Client: The target is an N-acetyltransferase from Chitinophaga. Its site spans a glutamate-rich helical stretch, several strands and neighbouring loops.

Target sequence: MLTISSFKKLTITDIRSLGHNGYTSELAYMPVSQPDTEHIIFDFRLTTLDRPVHKTWHTSEEELDELNEVLAQGHSFAAWEEGKLLGFIIGEERPWNNTLYIAQLTVAASGRRKGIGSRLMQAIIQHATKLQVRLLELETQNTNVPAVTFYKKHGFSVSGVHLRLYDPISCPGEVAFYMTYSL

Starting minibinder: HKRLDSGEVLRLKQRLQRLAMRFAKEHGLDFRSVGSIFAQIPAIVMVLVATGGENAEERIPLPSRGNKTEEEKAELRREMRELYLRFVEEL

Predicted structure:
């Protein structure tokens, strides 16, 4: 039976069972030039790419202690099925701005298409409401259309961008998106 | 020094945010009075990536709070330089 609960610890076994994650997108939100000098506009259009973007990542075992310090704050949720970790969402306090930061949302390949991402998101939204923080916030990229689509579905909007955060040689066409959910 | 992909940049930003928070707690700094350092972390990451940490602290603007004495400003500058050196260690 699939369950969603708060959690405060990841083990090495949990990390290994999650494996690698990532996304593929044939689309990206591409910046559009604005010739009007009397307005300041950051305009992004969902655009078909000449080549799909492929990204992979995994939770590093070397970062486990740092992640467990964040998990100990008590703002994170995990999905379990028969004792197996299928995904998690990590909430991290940002008291200088009275927000809760979503540091990571991960769903294992074997847990996909079971609504796990949505249930984890609903759990952290309910939790953040009880905390009385002013925003949930997160960062992603213009090329991660699956993530942007998912966050929009759950009531997030793009509140900011950083056009020049990434080195254009190693990250061509990538822009940072900052997304928020108002509480 | 090695160029970082966007995921590595994001993780570096997350680590620097956590380090800044721990540093502020350790030094008894009011988070709101030093909140501008948190807003500057994207620029700090850009400098760290571009320079590999070499002499990077000379290029990052130190925060300034408008009604502090010169002694208070000097102390804050020393604290921010210590924090910046710890940022370099995260590379």
């Amino acid at each position: 039976m699939l369950t969603i609960s708060s959690f405060k610890k990841l083990t090495i076994t949990d990390i290994r069972s999650l494996g690698h994650n990532g996304y593929t997108s044939e689309l990206a939100y591409m910046p559009v030039s604005q010739p009007d000098t009397e307005h300041i506009i950051f305009d992004f259009r969902l655009t078909t790419l000449d080549r799909p973007v492929h990204k992979t990542w995994h939770t590093s075992e070397e970062e486990l202690d740092e992640l467990n310090e964040v998990l100990a704050q008590g703002h994170s949720f995990a999905a379990w099925e028969e004792g197996k970790l299928l995904g998690f969402i990590i909430g991290e306090e940002r008291p200088w701005n009275n927000t809760l930061y979503i540091a990571q949302l991960t769903v294992a390949a074997s847990g996909r298409r079971k609504g796990i991402g949505s249930r984890l998101m609903q759990a952290i939204i309910q939790h953040a409401t009880k905390l009385q923080v002013r925003l949930l916030e997160l960062e992603t990229q213009n090329t991660n259309v699956p993530a942007v689509t998912f966050y929009k579905k759950h009531g997030f909007s793009v509140s900011g961008v950083h056009l020049r955060l990434y080195d254009p040689i190693s990250c061509p066409g990538e822009v940072a998106f900052y997304m928020t959910y108002s509480l | 020094h090695k160029r970082l992909d966007s995921g590595e940049v994001l993780r570096l930003k997350q680590r620097l945010q956590r380090l800044a928070m721990r540093f502020a707690k350790e030094h008894g700094l009011d988070f709101r009075s030093v909140g501008s350092i948190f807003a500057q972390i994207p620029a700090i990451v850009m400098v760290l990536v571009a320079t590999g940490g070499e002499n990077a602290e000379e290029r990052i603007p130190l925060p300034s709070r408008g009604n502090k004495t010169e002694e208070e400003k000097a102390e804050l500058r020393r604290e921010m330089r210590e924090l910046y050196l710890r940022f370099v260690e995260e590379l």

Consultant: The structures and binding outcomes here are all computed predictions rather than measurements. Each mutant is compared with the parent sequence, meaning the best design so far.

Client: What does Q17E do in the binder's first helix?

Consultant: It is far superior by the score and becomes the parent sequence. Glutamine only grazes the target's R94 and W96, whereas glutamate forms a salt bridge with R94. That charge pairing probably drives the gain, though binder V34 and F38 also pick up contacts nearby.

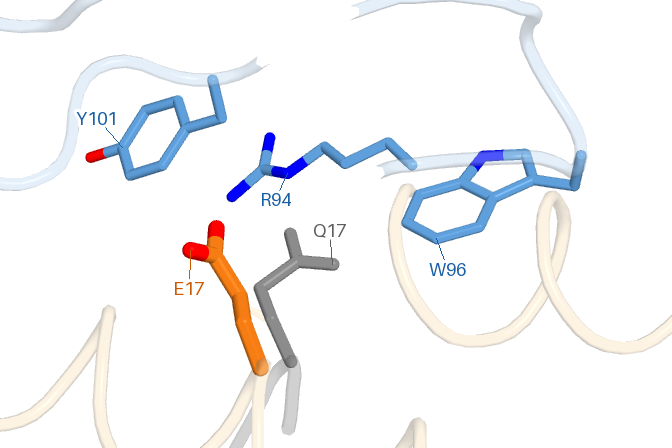
Q17E beside target R94, W96 and Y101, with the old side chain gray, the new one orange and target residues blue. Throughout, dashed lines are the polar contacts of just the one model drawn; the description keeps to bonds found in a majority of the models.

Client: And K13V, one turn away?

Consultant: By the score, it is far inferior. Lysine forms a salt bridge with target E139, which the short, uncharged valine hardly reaches. Binder V34 and F38 also lose their new contacts.

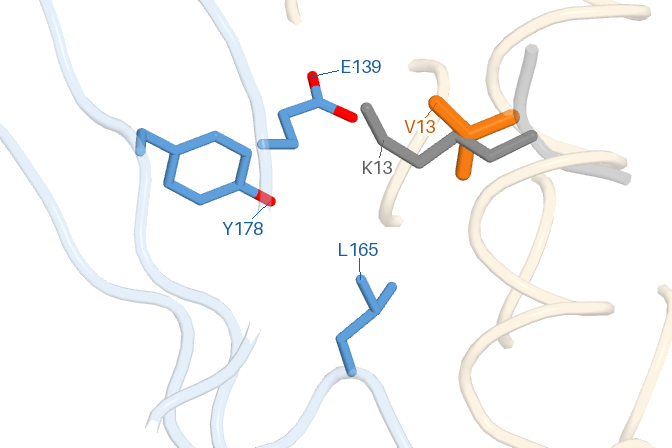
K13V with target E139, L165 and Y178.

Client: How does F31K fare in the second helix?

Consultant: This mutant is superior by the score and is carried forward. Phenylalanine rests against target P95 and W96, while lysine keeps only W96. The contacts don't explain the gain.

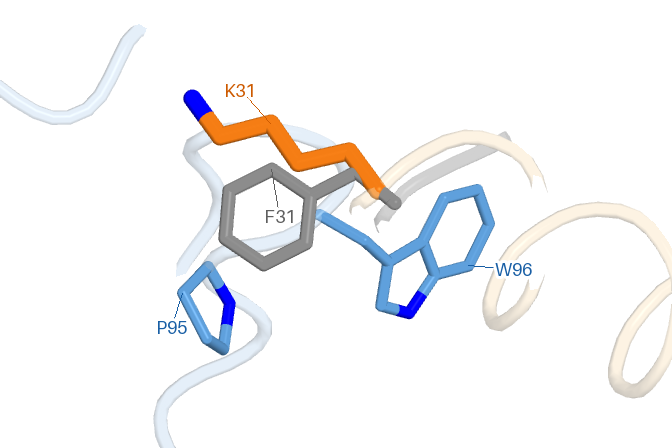
F31K with target P95 and W96.

Client: What about R22N in the first helix?

Consultant: It comes out inferior by the score. Arginine's salt bridge with target E69 gives way to a glancing contact, presumably because asparagine is shorter and neutral.

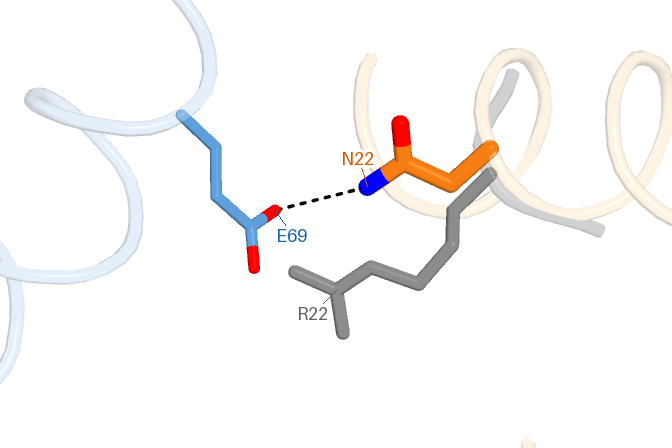
R22N with target E69.

Client: Back at position 17, what does E17H do?

Consultant: Histidine is inferior by the score. It lies against target R94 but loses the salt bridge. Glutamate outranks both glutamine and histidine, suggesting that this pairing outweighs its closeness to the target's negative E139.

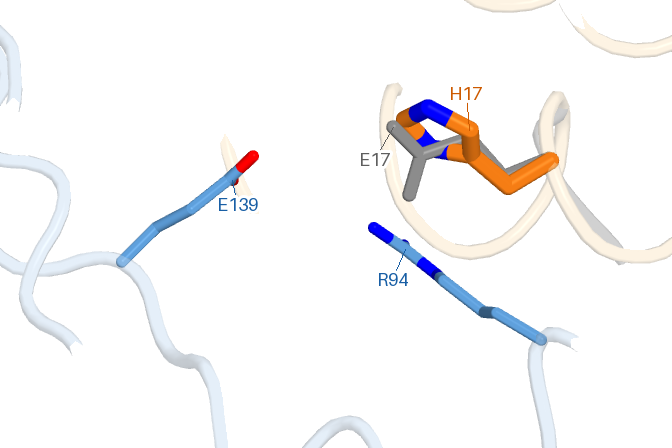
E17H with target R94 and E139.

Client: And V34L in the second helix?

Consultant: That mutant is inferior by the score. Both side chains pack against target W96, so leucine's extra bulk finds no new partner. Binder R15 loses a salt bridge with target E66, but the cause is uncertain.

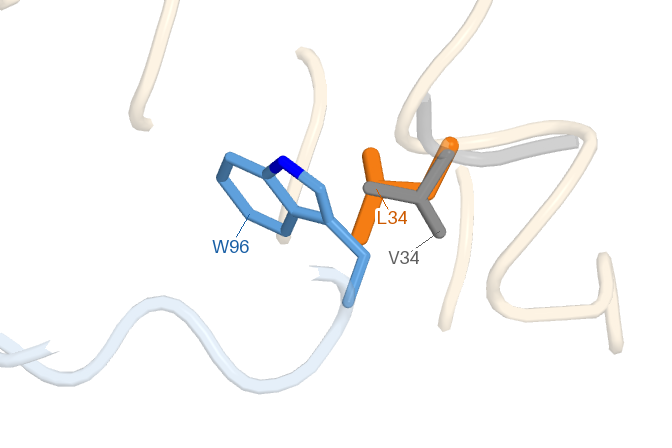
V34L with target W96.

Client: What happens with E72H in the third helix?

Consultant: It is superior by the score and becomes the parent sequence. Neither residue has a lasting contact with the target, so any effect is probably indirect. Elsewhere, binder V9 and K13 gain packing against target L165, and binder P42 against target H162.

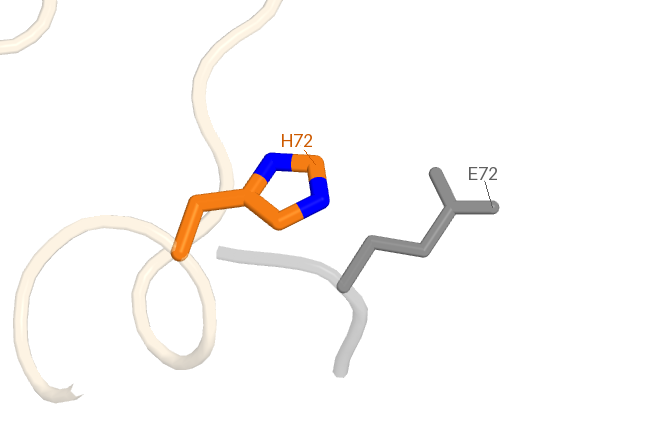
E72H, with the old binder overlaid on the new pose and no target residue near enough to draw.

Client: And E90M, further along that helix?

Consultant: By the score, this one is inferior. Glutamate brushes target E62, while methionine finds no steady partner. The packing just gained by binder K13 and P42 disappears, though the link to this mutation is unclear.

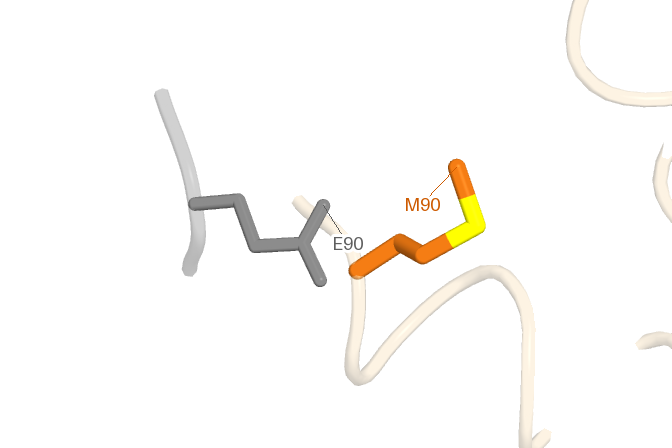
E90M, with the old binder overlaid on the new pose and no target residue near enough to draw.

Client: How about R15Y in the first helix?

Consultant: Tyrosine is inferior by the score. Arginine forms salt bridges with target E63 and E66. Tyrosine hydrogen-bonds to the first and leans on the second, which apparently cannot replace a positive charge on this acidic surface.

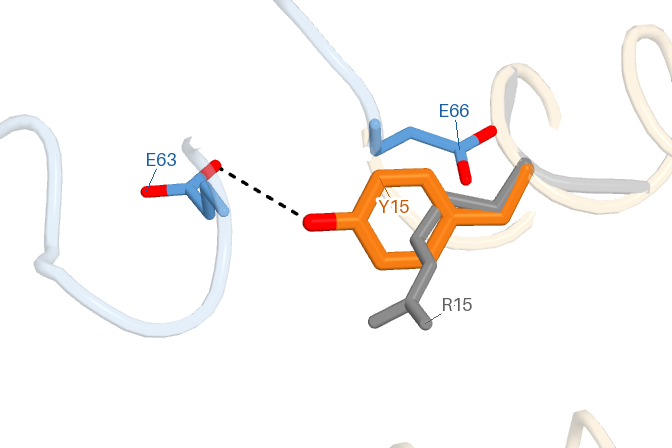
R15Y with target E63 and E66.

Client: What does R18V do, one turn along?

Consultant: It is far inferior by the score. Arginine forms salt bridges with target E66 and E92 and packs against V70. The mutant cannot be placed on the target with confidence, so its contacts are unknown, but valine has neither the reach nor the charge for those bridges.

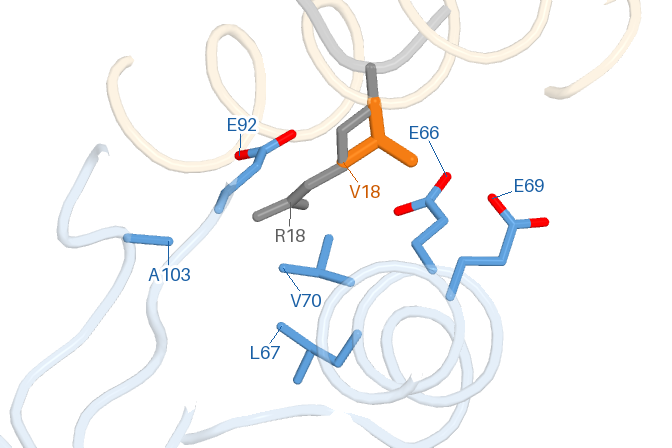
R18V with target E66, L67, E69, V70, E92 and A103.

Client: And R18H at the same position?

Consultant: That too is far inferior by the score. Histidine packs against target E66, E69 and V70 and hydrogen-bonds to E69 and E92, yet both salt bridges are gone. Together, the two mutants suggest that this spot needs a long, positive side chain.

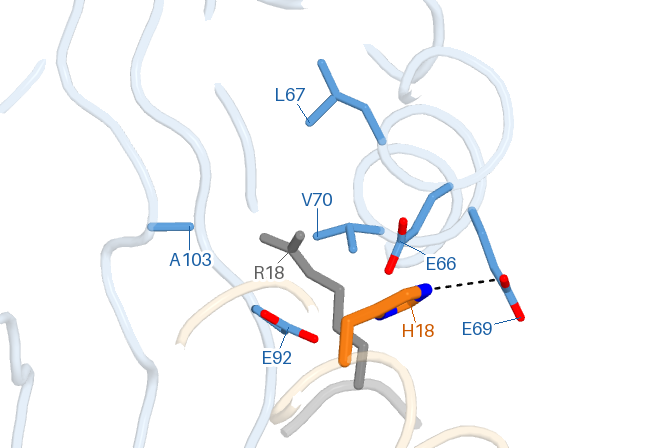
R18H with target E66, L67, E69, V70, E92 and A103.

Client: What about F87V in the third helix?

Consultant: It is about level by the score, so the parent sequence stays. Phenylalanine only skims target E63 and valine makes no steady contact, so there seems little to lose.

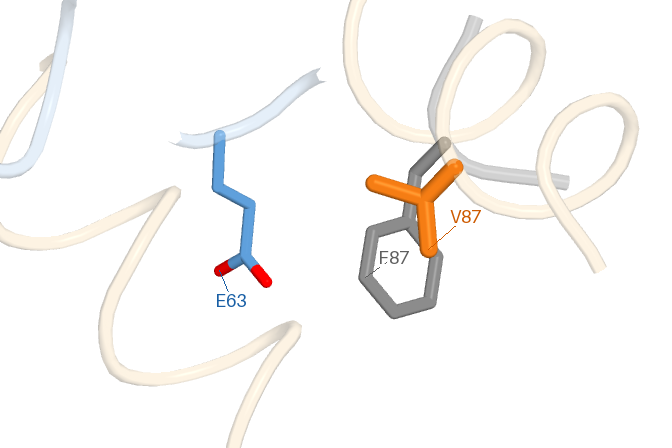
F87V with target E63.

Client: How do P42D in the second helix and E89A in the third fare together?

Consultant: The pair is superior by the score, and both are carried forward. Aspartate keeps proline's contact with target H162, adds packing against L165 and hydrogen-bonds to Y178, whose hydroxyl suits a carboxylate. Binder position 89 has no steady target contact before or after. That makes P42D a plausible contributor, but neither mutation is tested alone.

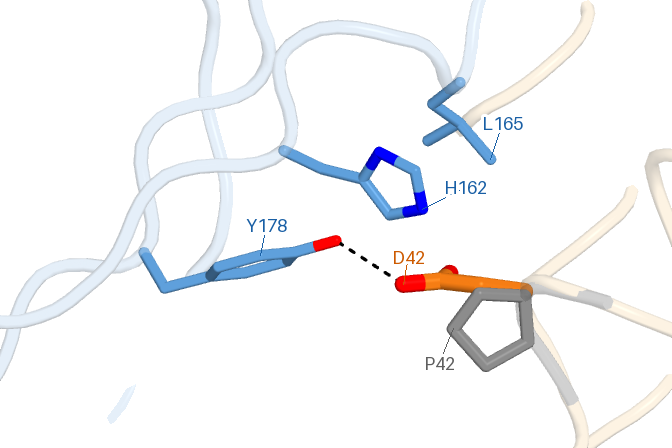
P42D with target H162, L165 and Y178.

Client: And K13N with D42L, in the first and second helices?

Consultant: By the score, the combination is far inferior. In the parent sequence, K13 pairs with target E139 and D42 hydrogen-bonds to target Y178. No reliable pose emerges for the mutant. Asparagine lacks the charge and leucine the polar group for those interactions, but their effects cannot be separated.

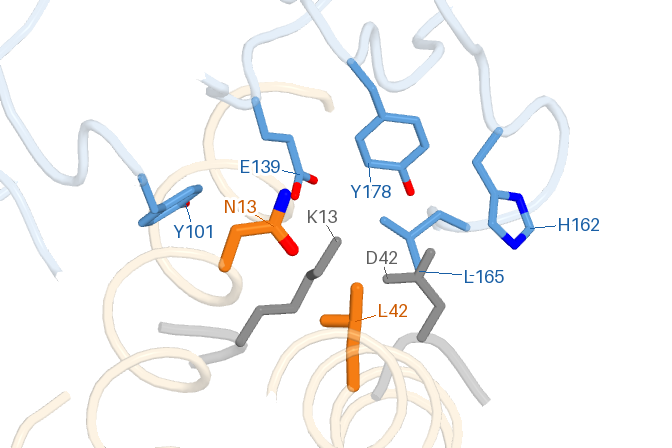
K13N and D42L overlaid on the parent's pose, with target Y101, E139, H162, L165 and Y178.

Client: What does K31N do in the second helix?

Consultant: The two are roughly tied by the score, and lysine stays. Asparagine lies against target W96 just as lysine does, so a positive charge appears unnecessary here.

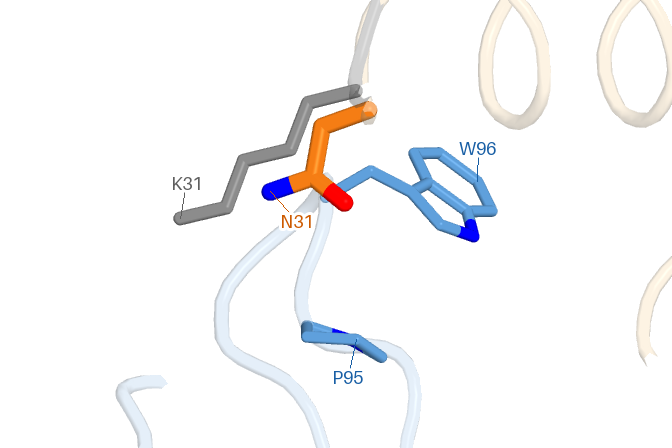
K31N with target P95 and W96.

Client: How about R11Y with R15K in the first helix?

Consultant: This double mutant is far inferior by the score. Binder R11 packs against target W57, hydrogen-bonds to the H58 backbone and forms a salt bridge with E63, whereas tyrosine merely grazes E63. Binder R15 now bridges target E62 and E66, and lysine keeps only the E66 bridge. Lost charge pairing is a likely cause, though neither mutation can be singled out.

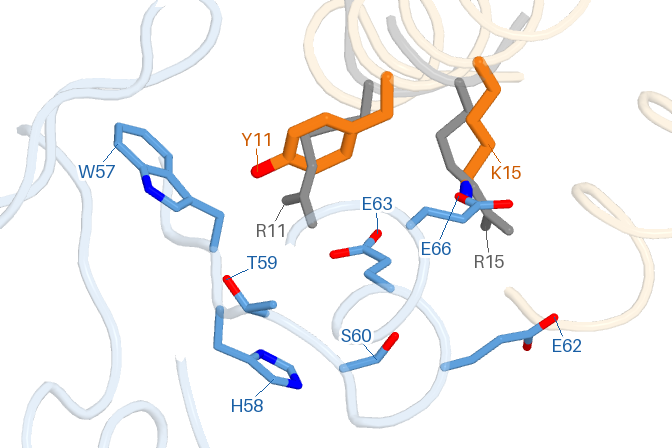
R11Y and R15K with target W57, H58, T59, S60, E62, E63 and E66.

Client: And R22M in the same helix?

Consultant: Methionine is far inferior by the score. In this parent sequence, R22 only just reaches target E69, and methionine holds no contact, a small local change for so large a drop. Binder R15 also loses its salt bridge with target E62. Since R22N is inferior too, positive charge near the acidic helix may matter even without a steady bridge.

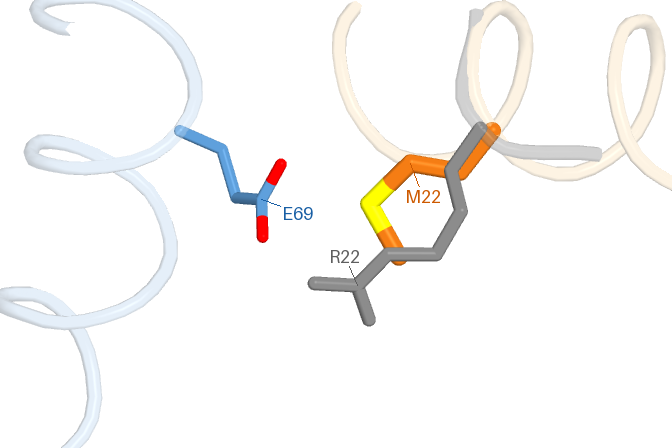
R22M with target E69.

Client: Which design is best overall?

Consultant: The one carrying Q17E, F31K, P42D, E72H and E89A. It is far superior to the start by the score, and its interface is predicted with confidence.

Final sequence: HKRLDSGEVLRLKQRLERLAMRFAKEHGLDKRSVGSIFAQIDAIVMVLVATGGENAEERIPLPSRGNKTEEHKAELRREMRELYLRFVAEL

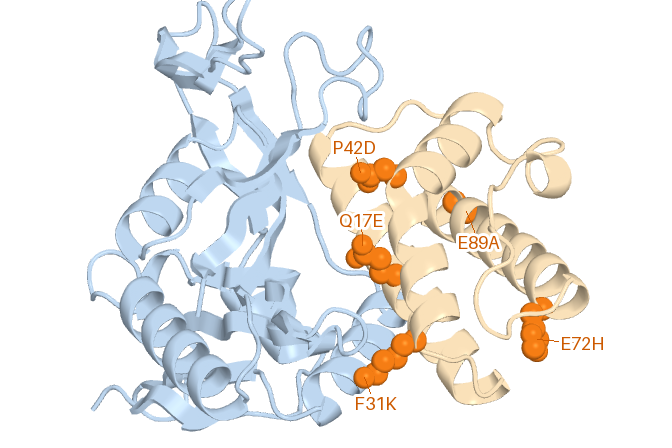
The final complex, with the target pale blue, the binder pale orange and side chains that differ from the start as orange spheres.

Client: So what does this target want from a binder?

Consultant: The predictions favor a first helix whose charges complement the site. That means arginine at binder position 18 for target E63, E66 and E92, lysine at 13 for target E139, and glutamate at 17 for target R94. Arginines at 15 and 22 suit the target's acidic helix, as probably does the one at 11, which is changed only in a pair.

On the second helix, they favor valine over leucine at 34, against target W96, and lysine or asparagine over phenylalanine at 31. Aspartate at 42 appears to suit target Y178, although that evidence comes from double mutants. The third helix touches the target little, yet changes there can still matter.

The main thing to avoid is replacing the first helix's charged interface residues with neutral ones. Even where packing or hydrogen bonds take the place of the salt bridges, predicted binding suffers.